# Substitutions in a minibinder against a phosphate ABC transporter substrate-binding protein

The target is the phosphate ABC transporter substrate-binding protein of a Gammaproteobacteria bacterium.

Target sequence: MKKLRRNIVLMLGLWLGSISVQAGTVVVVNASNTAEISTSDIRNIFLAKTKTFSNGDPVIPVNKPIDDSVRSLFEQNILNKSAAQLKSYWSKLVFTGKAVPPRESETDEDVLKAIRKDPRAIGYIDEANLDETVRVAISF

Starting binder: PSPEEIRIEARRQEILDNLDQARADGDAENQIKAFYDLKMLIRKNEGKPTVAEALKQVLREKAAWVHRDTAPWIASQ

Structure prediction before any mutation:
């Protein structure tokens, strides 16, 4: 009985020691921003269908560069659109003067800098580059 | 010219070739996409005023006929 209980404890200890953490991608806002932000809100913001957060405060979306892998994940998982679909969408809106696409920040650090500087900003980054200066709205 | 200026010029020429081809094909949607690409190239290079102004001049030269040629297609959308 003593030998068996010791072996069970060792097996449980080995099991708990094998926890792994997966890195993901996150949508981030200024730490002072307390607005409720759904996936639908984010989609509408980044497609220029809305100009404000749910609380009425102004919003400035920040993109990553067009060939960035985090951007590709955001477009597929949040916007649910291909790069070709987005080019068709934006080309018509820009041509008719109705909207312009979000401006780009080159790196995750540049996105974080933009968000710290402007309470209106919303962007997305690799979770590995997340810090305490911003608030996570969603993970994707 | 610098390597960056060479890349900008190559991209400008590609966009203008696409615009000319779309016009020849009567393809309003691809004319609009090429015009959009030129606008985005200007925005990407707005920190280089001489380059940006040269690109804006090309945009102005194309604007009137692109808008005329594509107006019926835009109205149908």
């Amino acid at each position: 009985m003593k030998k068996l209980r010791r072996n069970i404890v060792l097996m449980l200890g080995l099991w708990l020691g094998s926890i792994s953490v997966q890195a993901g991608t996150v949508v981030v806002v200024n730490a002072s921003n307390t607005a409720e932000i759904s996936t639908s809100d984010i989609r509408n913001i980044f497609l220029a269908k809305t100009k404000t957060f749910s609380n009425g405060d102004p919003v400035i979306p920040v993109n990553k560069p067009i060939d960035d892998s985090v951007r590709s994940l955001f477009e597929q998982n949040i916007l649910n659109k291909s790069a070709a679909q987005l080019k068709s969408y934006w080309s018509k809106l820009v041509f008719t003067g109705k909207a312009v696409p979000p401006r780009e920040s080159e790196t995750d650090e540049d996105v974080l800098k933009a968000i710290r500087k402007d309470p209106r900003a919303i962007g997305y980054i690799d979770e590995a580059n997340l810090d305490e200066t911003v608030r996570v709205a969603i993970s994707f | 010219p610098s390597p960056e200026e060479i890349r900008i010029e190559a991209r400008r020429q590609e966009i203008l070739d696409n615009l000319d081809q779309a016009r020849a094909d009567g393809d309003a949607e691809n004319q609009i996409k090429a015009f959009y690409d030129l606008k985005m190239l200007i925005r990407k290079n707005e920190g280089k005023p001489t380059v940006a102004e040269a690109l804006k001049q090309v945009l102005r030269e194309k604007a009137a006929w692109v808008h005329r040629d594509t107006a019926p297609w835009i109205a149908s959308q």

All structures and binding effects here come from computation, not experiment.

## Isoleucine 32 to methionine, isoleucine 74 to phenylalanine

The starting binder is the first template, the design to beat. Its Ile32 rests on target Ser91 and Phe95, and its Ile74 on target Phe95 and Thr96. What happens with methionine and phenylalanine in their places?

The pair scores far below the template, with no reliable bound arrangement. Longer side chains may crowd Phe95, though neither substitution can be blamed individually.

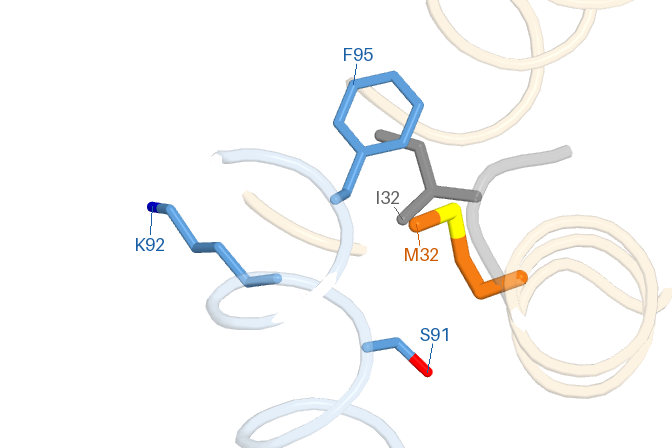
Isoleucine 32 to methionine beside target Ser91, Lys92 and Phe95, with the old side chain gray, the new orange and the target's residues blue. The close-ups each come from a single predicted structure, whose polar contacts are dashed; the description keeps to bonds found in a majority of the models.

## Methionine 40 to leucine

Binder Met40 lies against target Pro101. How does leucine compare?

The modelled interaction gets much weaker, and the binder's placement becomes uncertain. Leucine is also hydrophobic, but it is shorter and branched, and may miss a ring that flexible methionine reaches.

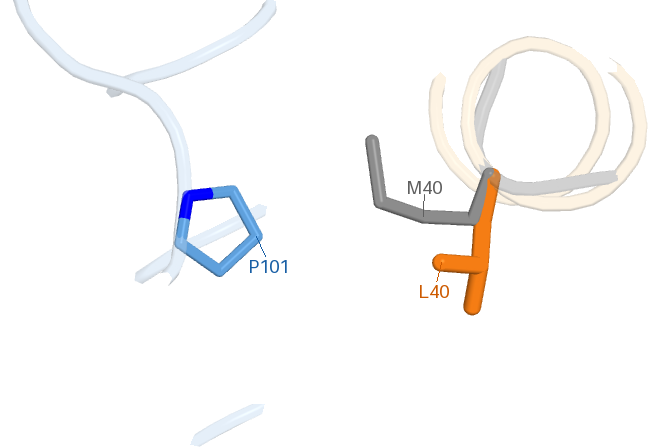
Methionine 40 to leucine near target Pro101, overlaid on the template's pose.

## Arginine 43 to glutamine, threonine 70 to asparagine

Binder Arg43 hydrogen-bonds to the backbone of target Pro101 and Pro102 and lies against target Arg103 despite their shared charge. Binder Thr70 touches target Phe95. What do two amide side chains do here?

They are predicted to be very harmful, leaving no dependable pose. Glutamine may fall short of the backbone, and asparagine lacks threonine's methyl group; either could matter.

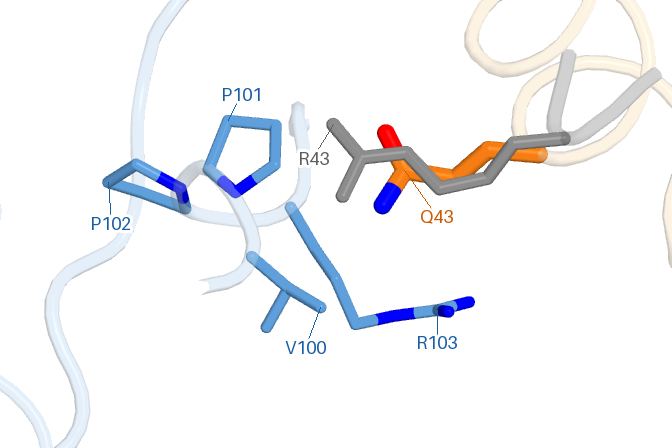
Arginine 43 to glutamine beside target Val100 through Arg103.

## Lysine 39 to arginine

Binder Lys39 only grazes target Val94. Does arginine make a difference?

It scores above the template and is carried forward. Arg39 also just grazes Val94, while binder Lys33 gains contact with target Lys87. These small shifts do not clearly explain the improvement.

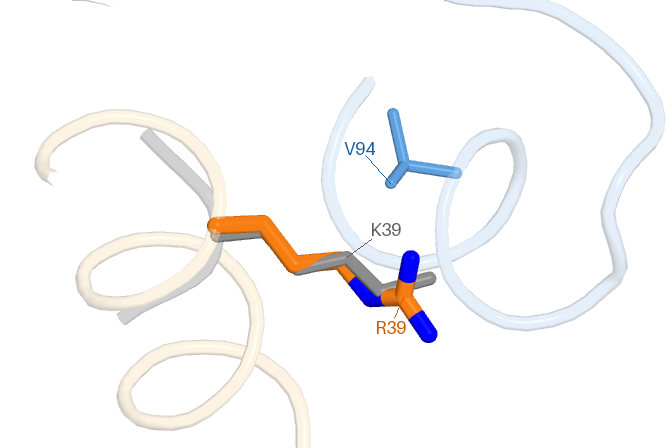
Lysine 39 to arginine beside target Val94.

## Arginine 43 to glutamate

Binder Arg43 bonds to the target's loop backbone beside the positive target Arg103. What follows from reversing its charge?

The reversal is predicted to weaken binding greatly. Glu43 hardly reaches Arg103, and the backbone bonds vanish. Glutamate cannot donate hydrogen bonds to carbonyls, which probably outweighs any relief from repulsion.

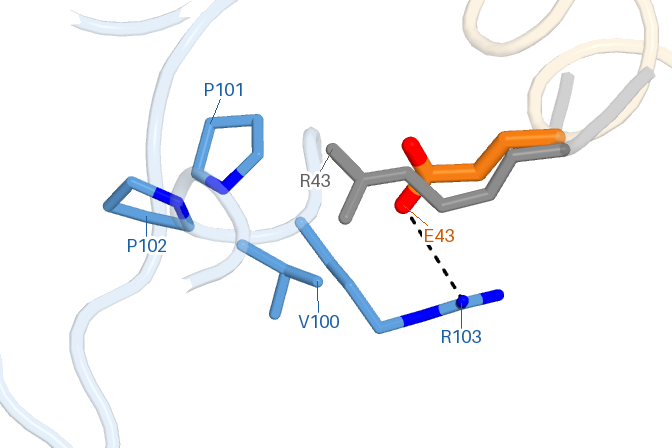
Arginine 43 to glutamate beside target Val100 through Arg103.

## Lysine 44 to alanine, isoleucine 74 to proline

Binder Lys44 brushes target Glu106, while binder Ile74 covers target Phe95 and Thr96. How do alanine and proline fare?

They score far below the template and yield no trustworthy complex. Proline may distort the binder's third helix, but this step cannot separate that from losing the lysine.

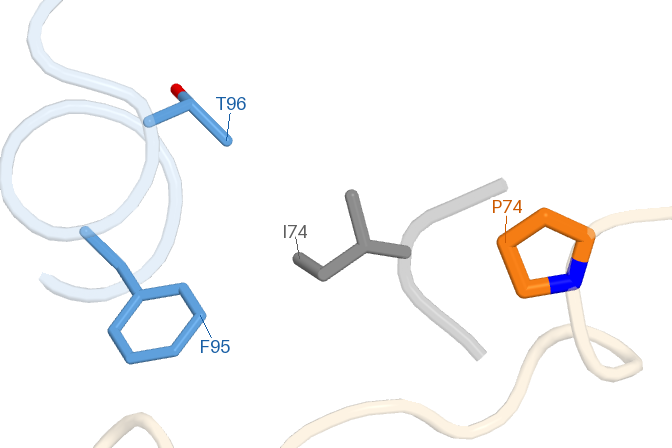
Isoleucine 74 to proline near target Phe95 and Thr96, overlaid on the template's pose.

## Tryptophan 73 to glutamine

Binder Trp73 leans on target Lys92. Can glutamine serve here?

The modelled interaction gets far weaker, with no settled pose. A broad ring probably covers the lysine's hydrocarbon stem better than a small amide does.

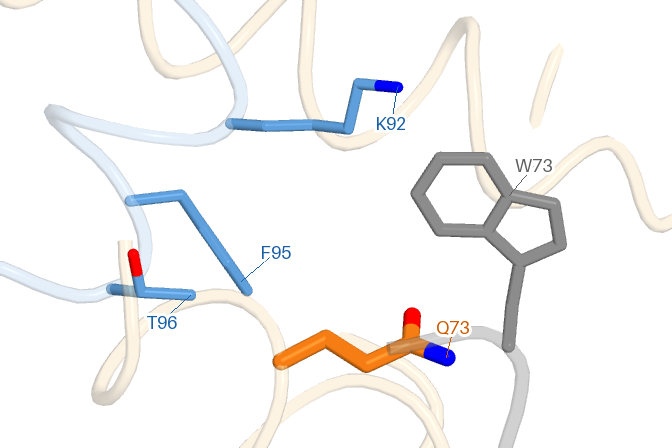
Tryptophan 73 to glutamine near target Lys92, Phe95 and Thr96, overlaid on the template's pose.

## Arginine 43 to glutamine, histidine 67 to tyrosine

Binder Arg43 holds the target's loop, and binder His67 meets target Phe95. What comes of pairing glutamine with tyrosine?

The combination is predicted to be very harmful. Tyr67 keeps the Phe95 contact, but Gln43 loses the backbone bonds and binder Tyr36 leaves target Pro101. A loosened hold on the loop is the likelier cause.

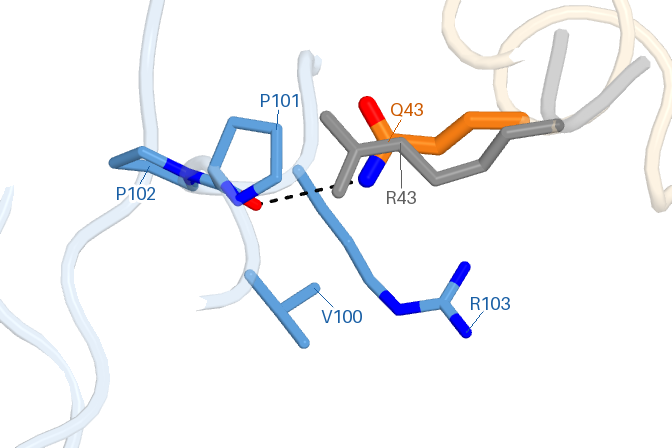
Arginine 43 to glutamine beside target Val100 through Arg103.

## Phenylalanine 35 to valine, methionine 40 to phenylalanine

Binder Phe35 touches target Phe95, and binder Met40 touches target Pro101. What if the first shrinks and the second grows?

The variant scores far below the template and cannot be placed reliably. Valine may leave a gap, phenylalanine may crowd the proline, or both.

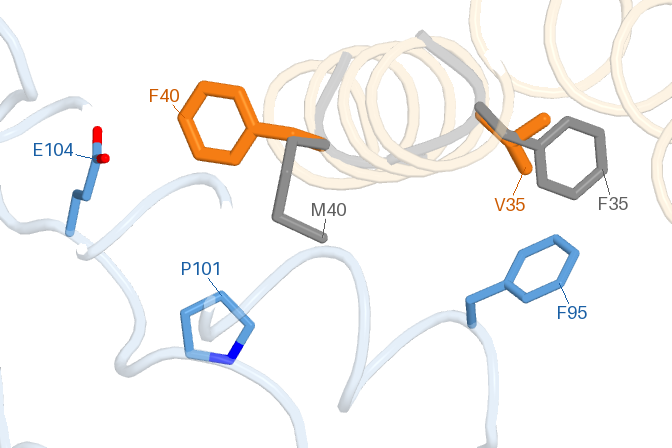
Phenylalanine 35 to valine and methionine 40 to phenylalanine near target Phe95, Pro101 and Glu104, overlaid on the template's pose.

## Aspartate 37 to serine

Binder Asp37 forms a salt bridge with target Lys87. Will a neutral hydroxyl do?

Serine is predicted to weaken binding sharply, and no convincing pose emerges. The charge pair probably helps anchor the binder's second helix.

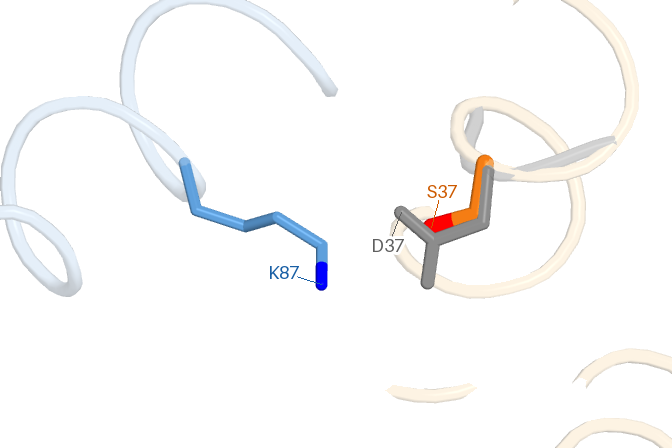
Aspartate 37 to serine near target Lys87, overlaid on the template's pose.

## Isoleucine 32 to arginine, glutamine 77 to tyrosine

Binder Ile32 sits on target Ser91 and Phe95, while the binder's terminal Gln77 skims target Lys92. How are arginine and tyrosine received?

They score far below the template, with the docking unresolved. A charge pressed against Phe95 seems costly, although tyrosine's share is unknown.

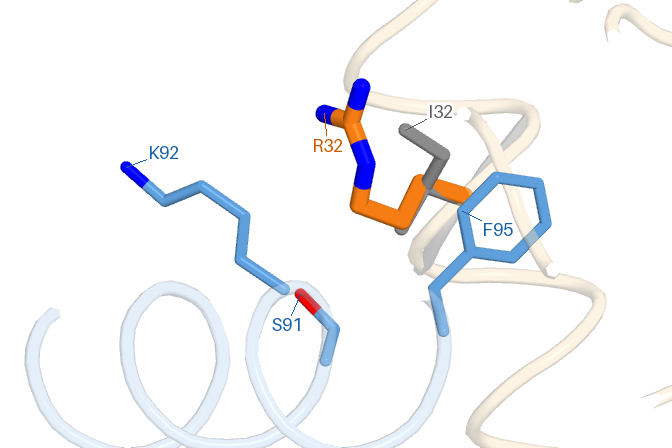
Isoleucine 32 to arginine near target Ser91, Lys92 and Phe95, overlaid on the template's pose.

## Lysine 33 to histidine

Binder Lys33 lies along target Lys87 and Ser88, hydrogen-bonding to the serine. What does histidine change?

The modelled interaction gets much weaker. The binder adopts another pose, where His33 touches target Val100 and Arg103 and bonds to the backbone of target Pro101. The short polar ring may suit the original site poorly.

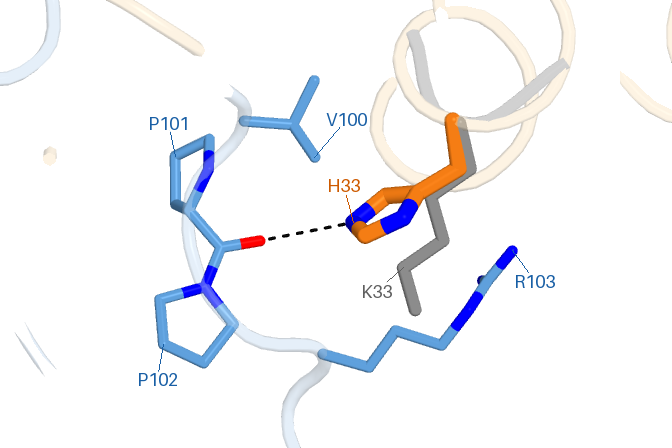
Lysine 33 to histidine near target Val100 through Arg103, with the old binder overlaid on the new pose.

## Arginine 43 to glutamine, tryptophan 73 to phenylalanine

Binder Arg43 bonds to the target's loop, and binder Trp73 covers target Lys92. What results when both become smaller?

The pair scores below the template. Gln43 scarcely reaches the loop, Phe73 still meets Lys92, and binder Glu29 gains a salt bridge to that lysine. The bridge may explain why the loss is milder than in earlier pairings with Gln43.

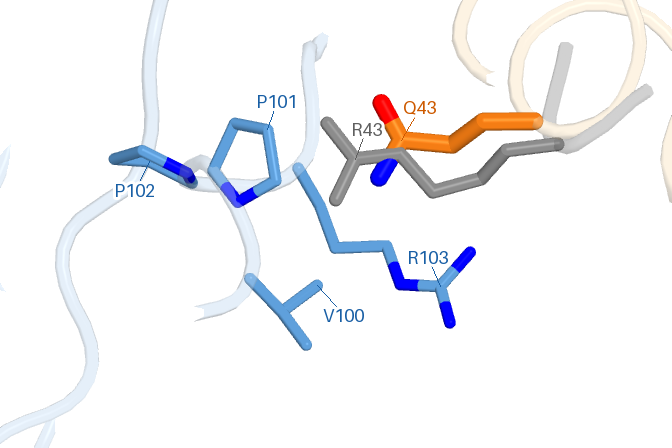
Arginine 43 to glutamine beside target Val100 through Arg103.

## Glutamate 29 to serine

In the template, binder Glu29 hydrogen-bonds to target Ser88. How does serine perform there?

It is predicted to be very harmful. Ser29 makes no lasting target contact, so the lost bond or the lost negative charge could be responsible.

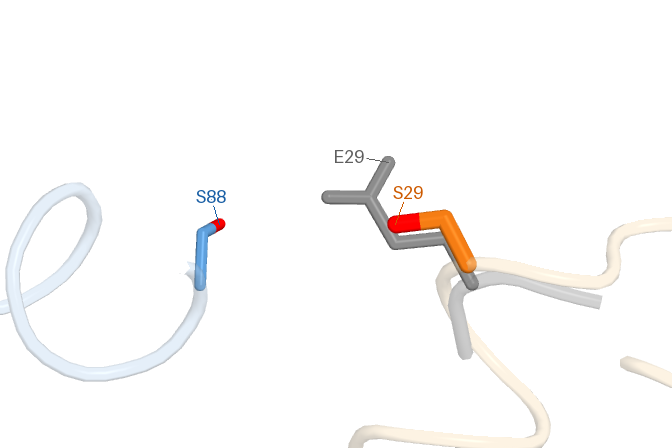
Glutamate 29 to serine beside target Ser88.

## Glutamate 46 to tyrosine

Glu46, in a binder loop, forms a salt bridge with target Arg103. Can an aromatic ring take over?

Tyrosine scores far below the template, without a credible pose. The acid may be needed to offset the neighbouring positive charges of binder Arg43 and target Arg103.

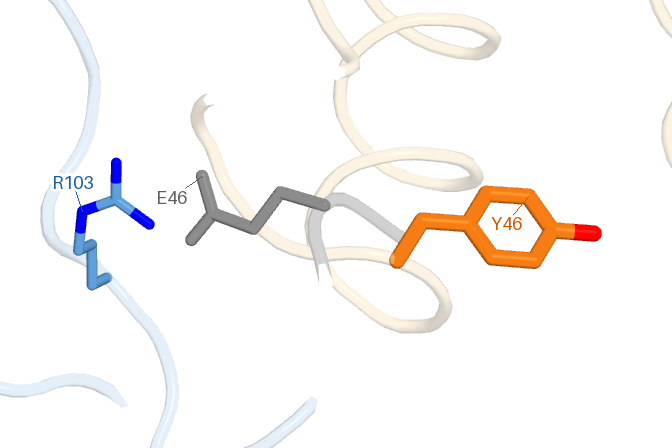
Glutamate 46 to tyrosine near target Arg103, overlaid on the template's pose.

## Valine 66 to tyrosine

Val66, on the binder's third helix, touches target Phe95. What does a larger side chain bring?

It is predicted to weaken binding severely, leaving the arrangement uncertain. The pocket around Phe95 probably lacks room for a ring here.

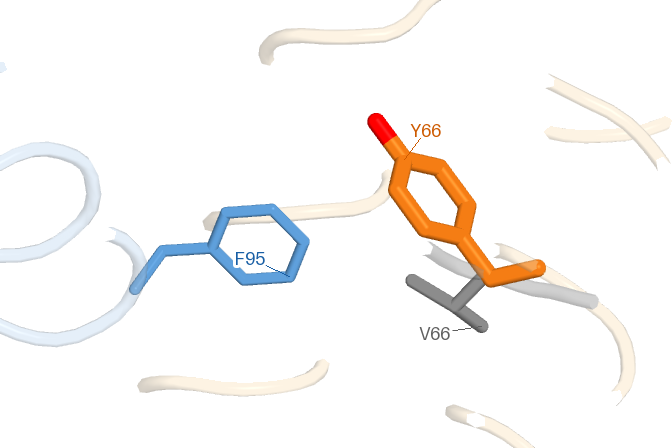
Valine 66 to tyrosine near target Phe95, overlaid on the template's pose.

## Aspartate 37 to glutamate, arginine 43 to glutamine

Binder Asp37 pairs with target Lys87, and binder Arg43 with the target's loop backbone. How does a longer acid fare alongside glutamine?

The modelled interaction gets far weaker. Glu37 keeps the salt bridge and adds packing against Lys87, whereas Gln43 loses the backbone bonds, making it the likelier cause.

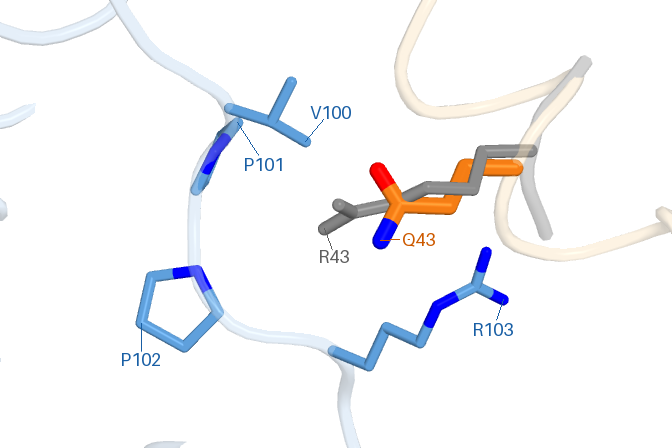
Arginine 43 to glutamine beside target Val100 through Arg103.

## Glutamate 29 to aspartate

Binder Glu29 hydrogen-bonds to target Ser88. What if the acid is shortened?

The substitution is predicted to be harmless, scoring about level, and the template stays unchanged. Like serine, Asp29 has no persistent target contact. That suggests negative charge, near the target's lysines, matters more than the hydrogen bond.

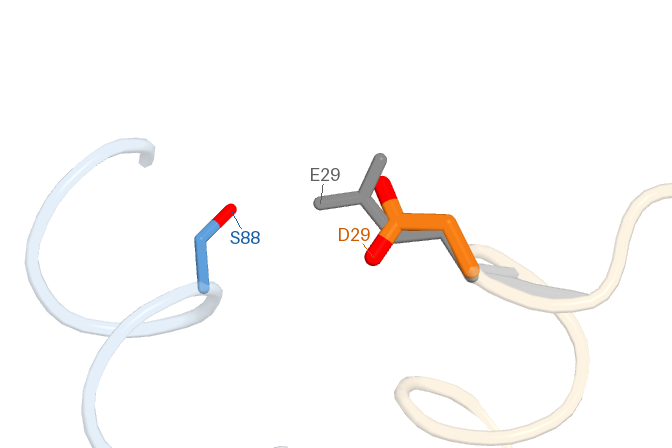
Glutamate 29 to aspartate beside target Ser88.

## Lysine 33 to phenylalanine, phenylalanine 35 to tyrosine

Binder Lys33 touches target Lys87 and bonds to target Ser88, while binder Phe35 meets target Phe95. What do phenylalanine and tyrosine do in their places?

Together they are predicted to strengthen binding, and both are kept. Phe33 gives up the hydrogen bond but spreads across target Lys87, Ser88 and Ser91, and Tyr35 stays against Phe95. Broader packing and less positive charge beside Lys87 may help, though neither substitution is tested alone.

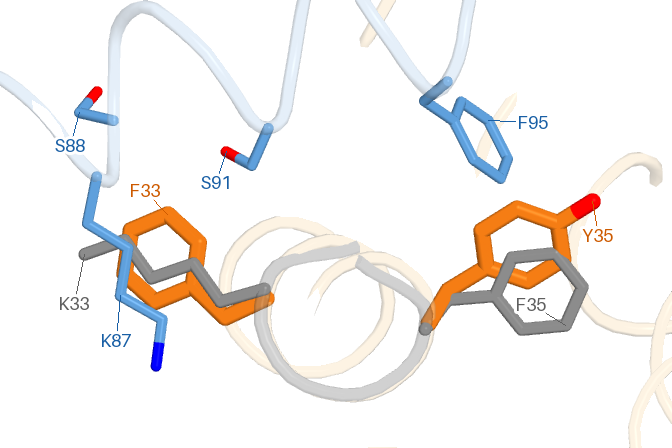
Lysine 33 to phenylalanine and phenylalanine 35 to tyrosine beside target Lys87, Ser88, Ser91 and Phe95.

## The resulting design

The best design carries lysine 39 to arginine, lysine 33 to phenylalanine and phenylalanine 35 to tyrosine. It scores far above the start, with a confidently predicted interface in which binder Arg39 now rests against target Val94.

Final binder: PSPEEIRIEARRQEILDNLDQARADGDAENQIFAYYDLRMLIRKNEGKPTVAEALKQVLREKAAWVHRDTAPWIASQ

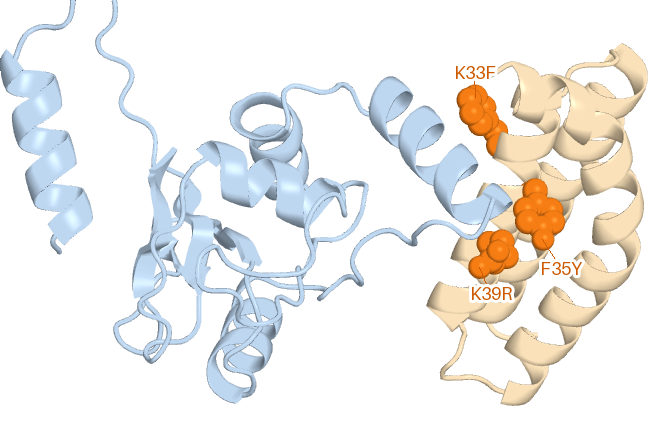
The final complex, with the target pale blue, the binder pale orange and the substituted side chains as orange spheres.

## What this target wants

The predictions favor a snug pocket around target Phe95, formed by binder Ile32, Tyr35, Val66, His67, Thr70 and Ile74. Along the same target helix they favor aromatic rings at binder positions 33 and 73, arginine at 39 and acids at 29 and 37. Binder Tyr36, never varied, spans that helix and target Pro101.

At the target's loop, they favor binder Met40 against Pro101, binder Arg43 donating hydrogen bonds to the backbone, and binder Glu46 pairing with Arg103. They argue against replacing that methionine or arginine, neutralizing the acids, or putting histidine at 33 or glutamine at 73. Extra bulk at 66 is disfavored too, as are, less certainly, charge at 32 and proline at 74.